User: How does this nanobody sit on its target, a thioesterase domain-containing protein from Alphaproteobacteria?
Target: MSDGFDPERFFQLARSVGHGRALGLEYQASGVDWVELALPWRSELVSLPETGIMATGAIVSLVDTCSGTAVWTRLGGFKPIVTLDLRLDYLRPAVAGETVIARCECYKLTRKVAFVRGVAHGGDEARAVAHSVATFMITDPAG
Starting nanobody: EVQLVESGGGLVQAGGSLRLSCVASGIIIGNNMLAWYRQPPGNERDWVATIWLDETFYADSVKGRFTVSRDNAKNTLYLQMNSLEPEDTATYYCWDFNARIWGQGTLVTVSS

The predicted pose of the binder on its target:
Amino acid sequence: MSDGFDPERFFQLARSVGHGRALGLEYQASGVDWVELALPWRSELVSLPETGIMATGAIVSLVDTCSGTAVWTRLGGFKPIVTLDLRLDYLRPAVAGETVIARCECYKLTRKVAFVRGVAHGGDEARAVAHSVATFMITDPAG
Amino acid sequence: EVQLVESGGGLVQAGGSLRLSCVASGIIIGNNMLAWYRQPPGNERDWVATIWLDETFYADSVKGRFTVSRDNAKNTLYLQMNSLEPEDTATYYCWDFNARIWGQGTLVTVSS
């Protein structure tokens, strides 16, 4: 019985409800400080029906979720976190039919801040859709 | 006026049990991802347990001894703590990931 933060269990649950069901994010793999998620292409996720290009908001959601769970994976638990900064550099559109895969790595962790870098691609990292950097504050209660 | 209010803390001897409650008002907690944390004296706040949609997650230090649960009819999150050890001494807080609010905490002191 795995306790602590388990990204596979988390995303199986997330797919059954709410935003997880609406987006359809799928767990692919994880390690000690990284998570890989897939966002399958669906017509509901496109920005313009005639092109089939996936909406950037869907890709932002994929990368933000992947980045946050990479922080929890590295922490081994559900510490409260908030996104301080998330920047995506888009290199190309995600085209019709293309499943977008994000791999996000928490590469530095201080007491209060987690740093994450990521890449989104369609199966070939040499043809990345986007690169990302993010920072998260690990929140403490006042007082 | 959204609030979380913890209760049920107190002084207990090692090996004993306590049940903590976290009553929410101003929100309905039913679908929210909820967690318990604890802050030992002079230390950082540590994650204890999370519940979301009937799935539960536990820190290794409490696995097998603590059980998180909720009662949606009472809008309340619970933490059942068994086989308490002096190392469990801490102020316990509940947290709602959706509302992003903390309660004021309830103190648990475990004496040897």

Expert: Every structure and effect here is predicted, with no measured binding behind it. Numbering is sequential along each chain, not by an antibody scheme.

The binder's Met33, Tyr37, Trp47, Thr50, Phe57 and Phe97 surround target Phe78. In CDR2, Trp52 lies against the target helix bearing Phe10, Leu13, Ala14 and Val17, while Glu55 forms a salt bridge with target Arg9. Binder Trp95 and Trp102 cover target Pro80.

User: What does W52Y/Y58F/F97L do?

Expert: Predicted binding is much weaker, so the starting design remains the current lead. The variant cannot be placed reliably, leaving its contacts unknown. It shrinks Trp52 on the helix and Phe97 beside target Trp72 and Phe78, either of which might cost hydrophobic contact. Binder Tyr58 bonds to target Gly4 through its backbone, which phenylalanine could also do.

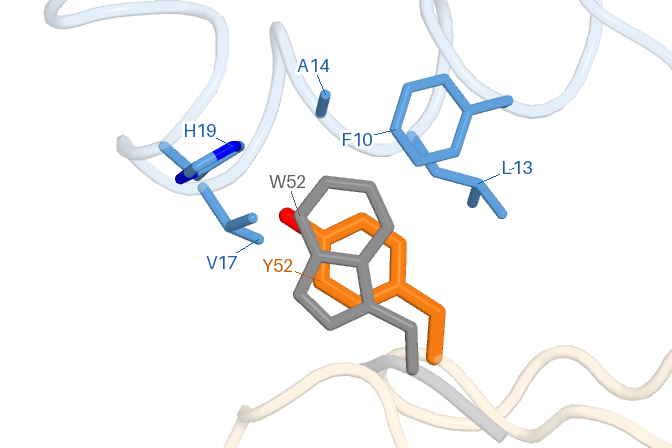
W52Y is shown near target Phe10, Leu13 and Val17, with the old side chain gray, the new one orange and target residues blue. These views use one predicted model apiece and draw its polar contacts as dashes; a bond that most other predictions lack is treated as absent in the text.

User: And N31D/W52L/R100Y?

Expert: This is computed to be favorable and becomes the current lead. The pose shifts, and Leu52 keeps only target Phe10 of tryptophan's partners. Two previously unengaged positions join in: Asp31 in CDR1 meets target His19, and Tyr100 in CDR3 rests on target Val82 and hydrogen-bonds to the Thr83 backbone. Binder Glu55 loses its salt bridge, while Arg45 gains one with target Asp140. The broader footprint may help, but no single mutation can be credited.

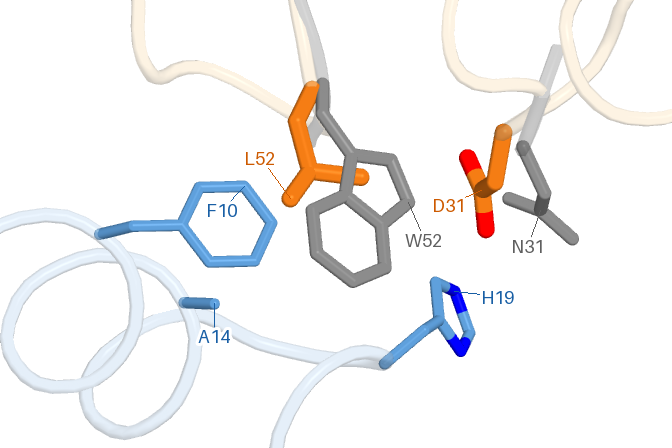
W52L and N31D are shown near target Phe10, Ala14 and His19, with the old binder laid onto the new pose.

User: What about D31N/N98G/Y100R?

Expert: It is predicted to diminish binding sharply, and no dependable pose emerges. The reversions remove the side chains meeting target His19, Val82 and Thr83. Binder Asn98 has no steady contact, though glycine there could loosen CDR3.

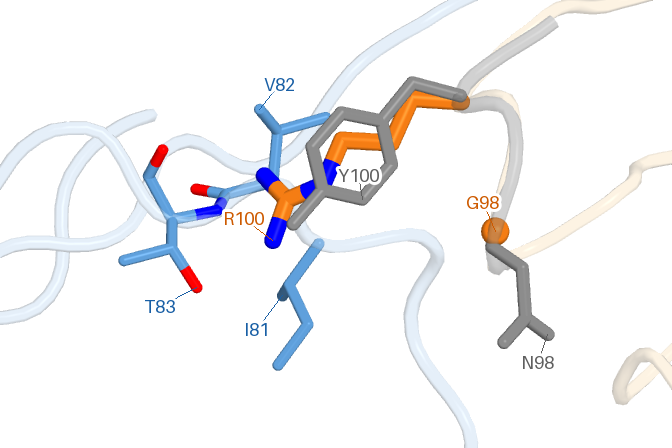
Y100R and N98G are laid onto the earlier pose near target Ile81, Val82 and Thr83.

User: How does M33W/T50W/F57E fare?

Expert: Predicted binding is far weaker. Trp33 keeps methionine's partners, target Phe10, Trp72 and Phe78, and Trp50 leans more fully on Phe78. Glu57 gains a salt bridge to target Arg9 but gives up phenylalanine's contacts with Phe10, Leu13 and Phe78, and binder Leu52 also leaves Phe10. An exposed charge pair may be poor compensation for that hydrophobic cover.

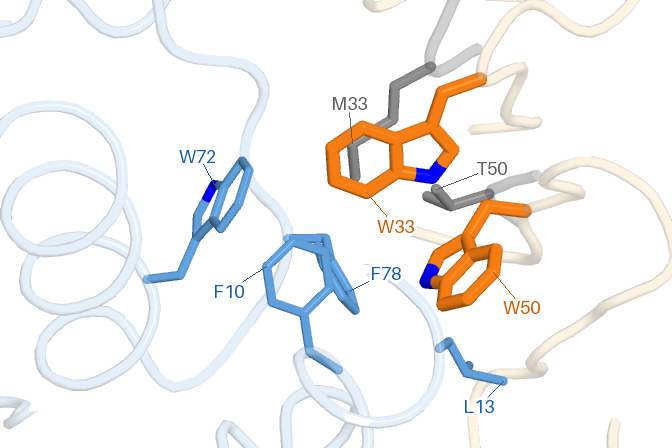
M33W and T50W are shown among target Phe10, Trp72 and Phe78.

User: What happens with M33Y/L52Y/F97I?

Expert: The combination is computed to be strongly unfavorable, and its placement is uncertain. All three original residues touch target Phe10 or Trp72. Two rigid tyrosines might crowd that patch, and branched isoleucine lacks Phe97's flat face.

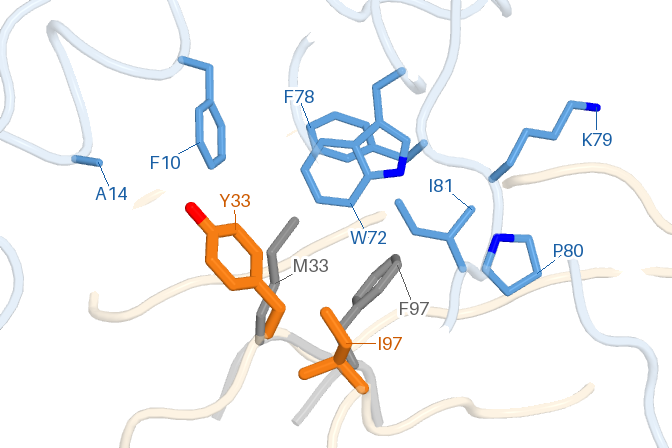
M33Y and F97I are laid onto the earlier pose near target Phe10, Trp72 and Phe78.

User: And D31N/T50K/F57L?

Expert: This is predicted to be very damaging, with no trustworthy pose to inspect. It alters the binder's contact with target His19, puts a charge beside nonpolar target Phe78, and removes the ring covering Phe10 and Leu13. Any of these could contribute.

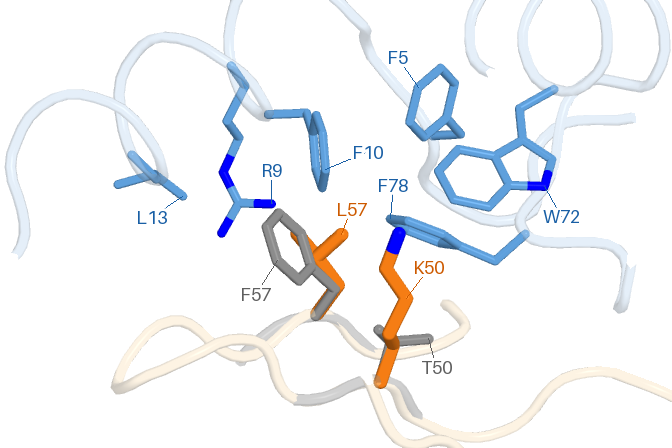
F57L and T50K are laid onto the earlier pose near target Phe10, Leu13 and Phe78.

User: What does E55G/F57W/N98D do?

Expert: It is predicted to boost binding, and all three mutations enter the current lead. Trp57 keeps target Phe10, Leu13 and Phe78 and adds Arg9, plausibly because its larger ring spans more surface. Gly55 gives up target Val17 and only grazes Leu13, while position 98 still has no steady partner. Binder Asp31, Leu52 and Thr56 also gain contacts along this part of the target, so the credit cannot be assigned to tryptophan alone.

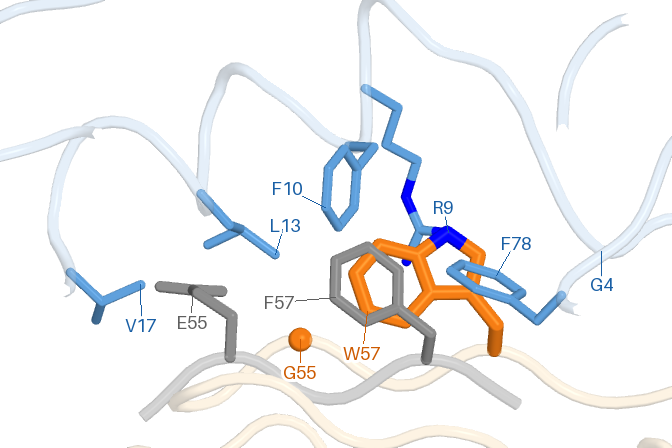
F57W and E55G are shown near target Arg9, Phe10, Leu13 and Phe78.

User: What about L53G alone?

Expert: The mutation is predicted to be advantageous and is carried forward. Leucine rests against target Val17, which glycine merely brushes, and binder Asp31 and Leu52 each lose a contact. Binder Tyr100 gains a hydrogen bond to the target Thr83 backbone. The local contacts do not explain the gain; perhaps glycine lets the CDR2 turn settle more easily.

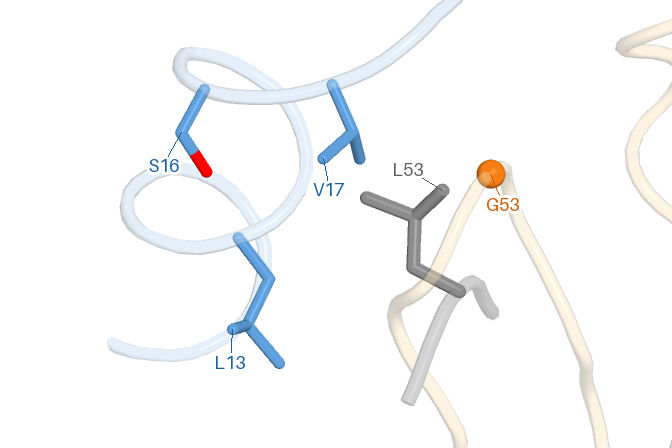
L53G is shown beside target Leu13, Ser16 and Val17.

User: How does T50K/G53A/T56M compare?

Expert: Predicted binding is much weaker, and the pose is unresolved. Lysine again replaces the threonine against target Phe78, where burying a charge could be costly. Binder positions 53 and 56 only skim target Val17 and Arg9 in the current lead, and their role here is unclear.

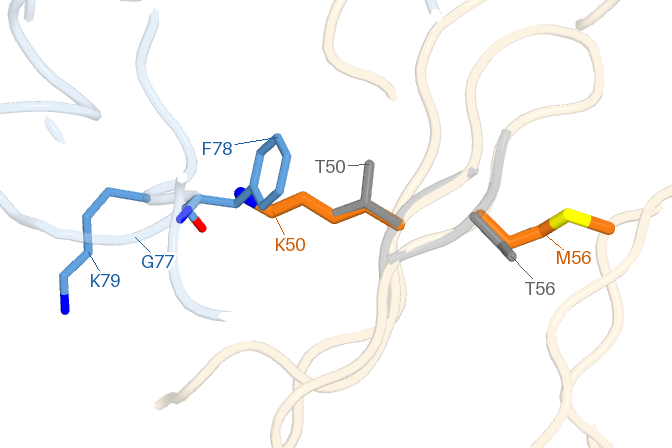
T50K and T56M are laid onto the earlier pose, with target Gly77, Phe78 and Lys79 drawn.

User: And T50S/G53Y/F97I?

Expert: This is computed to be highly unfavorable, again without a reliable pose. Serine drops a methyl beside target Phe78, tyrosine adds bulk near Val17, and isoleucine removes the ring touching Trp72 and Pro80. Their effects cannot be separated.

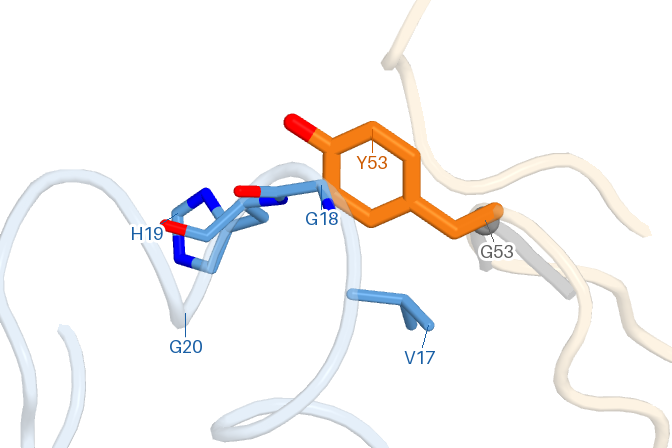
G53Y is laid onto the earlier pose near target Val17, Gly18 and His19.

User: What comes of G53W/D54Q/T56E?

Expert: It is predicted to diminish binding. Trp53 reaches target His19, Gln54 swaps a faint touch on Val17 for equally faint ones on Leu13 and Ser16, and Glu56 forms no salt bridge with nearby Arg9. Losing glycine's backbone freedom may outweigh the added contact.

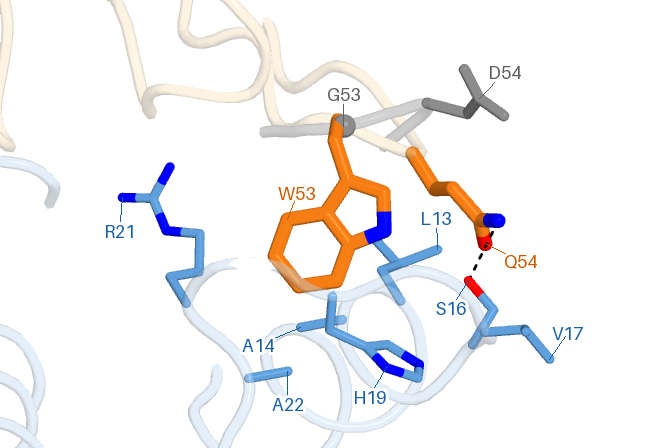
G53W and D54Q are shown near target Leu13, Ser16, Val17 and His19.

User: What does T50L do by itself?

Expert: Predicted binding is weaker. Leucine still touches target Phe78, but binder Met33 no longer does, while Phe97 picks up target Lys79. The larger side chain seems to disturb its neighbors' fit, so extra hydrophobicity is not enough here.

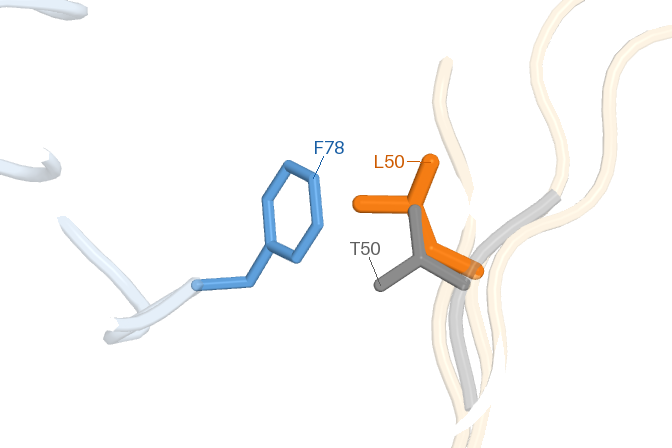
T50L is shown against target Phe78.

User: And G55M/W57I/W95V?

Expert: The variant is predicted to be severely damaging and has no convincing placement. It lengthens a residue beside target Leu13 and removes two broad rings: Trp57 over the helix and Phe78, and Trp95 over target Pro80, Val82 and Thr139. Small branched side chains probably cannot cover those surfaces.

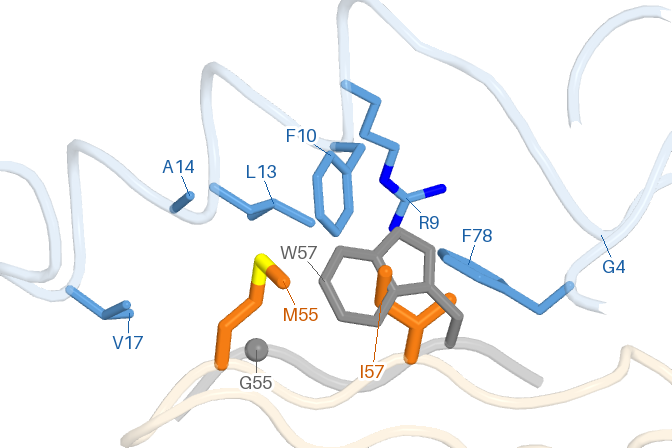
W57I and G55M are shown near target Arg9, Phe10, Leu13 and Phe78.

User: How about L52F/G53N/G55Y?

Expert: This is computed to be unfavorable. Phe52 keeps leucine's partners, target Phe10 and Ala14, and Asn53 has no steady contact. Tyr55 lies on target Leu13 and hydrogen-bonds to its backbone. The contacts do not explain the loss, though replacing both glycines might strain CDR2.

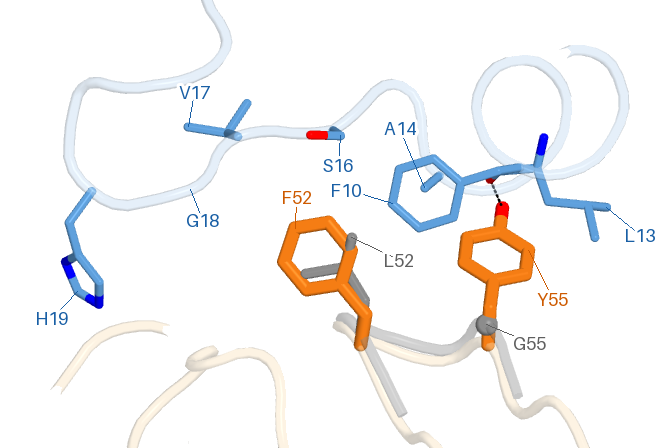
L52F and G55Y are shown near target Phe10, Leu13 and Ala14.

User: What does L52I/G55A/Y100G give?

Expert: Predicted binding is about the same, and the current lead stays. Ile52 moves from target Phe10 and Ala14 to Val17, and Ala55 sits more closely on Leu13. Gly100 loses the Thr83 hydrogen bonds and scarcely reaches Val82. Either the changes offset each other or binder Tyr100 matters less than its contacts suggest.

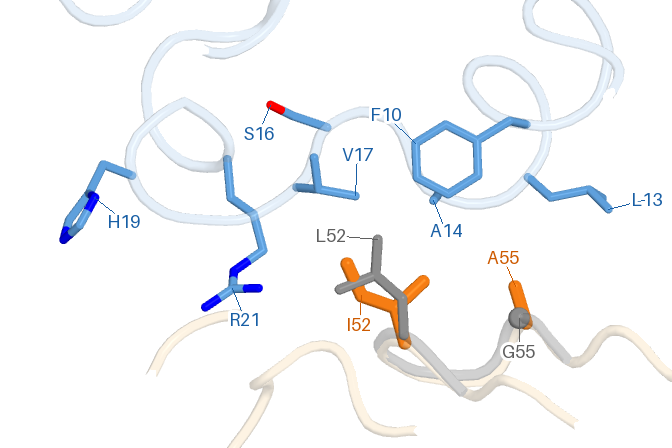
L52I and G55A are shown near target Phe10, Leu13 and Val17.

User: And W57Y?

Expert: It is predicted to diminish binding. Tyrosine retains target Arg9, Leu13 and Phe78 but loses Phe10, suggesting that tryptophan's broader ring bridges this patch better.

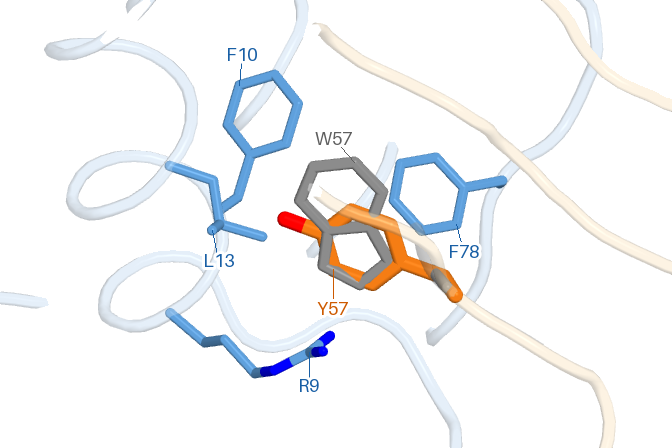
W57Y is shown among target Arg9, Phe10, Leu13 and Phe78.

User: What about F97Y?

Expert: The mutation is predicted to be tolerated, with no clear gain, and is not kept. Tyrosine holds target Trp72 but loses Pro80, while binder Asp31 gains target Val17. The added hydroxyl appears to bring little.

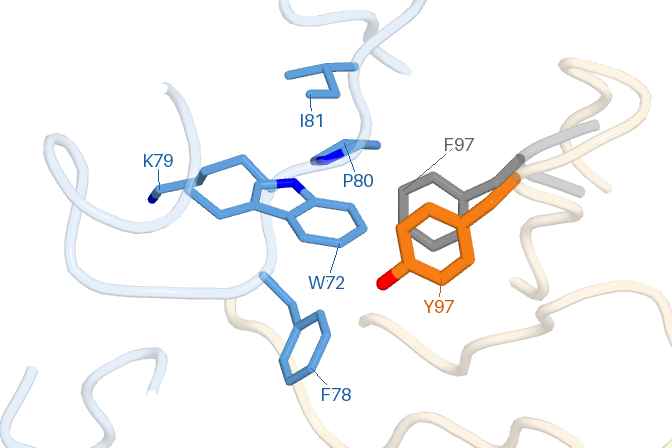
F97Y is shown near target Trp72, Phe78 and Pro80.

User: Which design comes out best, and what does this target want?

Expert: The best carries N31D/W52L/L53G/E55G/F57W/N98D/R100Y, with a confidently modelled interface and much stronger predicted binding than the start.
Final nanobody: EVQLVESGGGLVQAGGSLRLSCVASGIIIGDNMLAWYRQPPGNERDWVATILGDGTWYADSVKGRFTVSRDNAKNTLYLQMNSLEPEDTATYYCWDFDAYIWGQGTLVTVSS

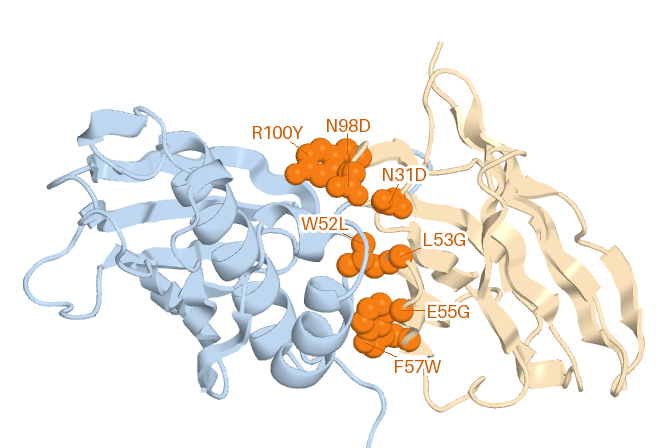
The final complex shows the target in pale blue, the binder in pale orange and the changed side chains as orange spheres.

The predictions favor close hydrophobic cover of target Phe10, Trp72, Phe78 and Pro80. On the binder, single mutations support tryptophan at 57, compact threonine at 50, glycine at 53, and either phenylalanine or tyrosine at 97. Evidence from combinations suggests keeping Met33, Trp95, an aliphatic residue at 52 and a small one at 55. Asp31 and Tyr100 extend the footprint, though neither is shown to be essential. Framework Tyr37, Arg45 and Trp102 add polar links to target Phe78, Thr139 and Asp140, but are never varied.

The predictions argue against bulk or charge at binder position 50 and, less directly, against large residues at 53 or losing the rings at 57, 95 and 97. An added contact does not ensure stronger predicted binding, especially when it disturbs the fit around target Phe10 and Phe78.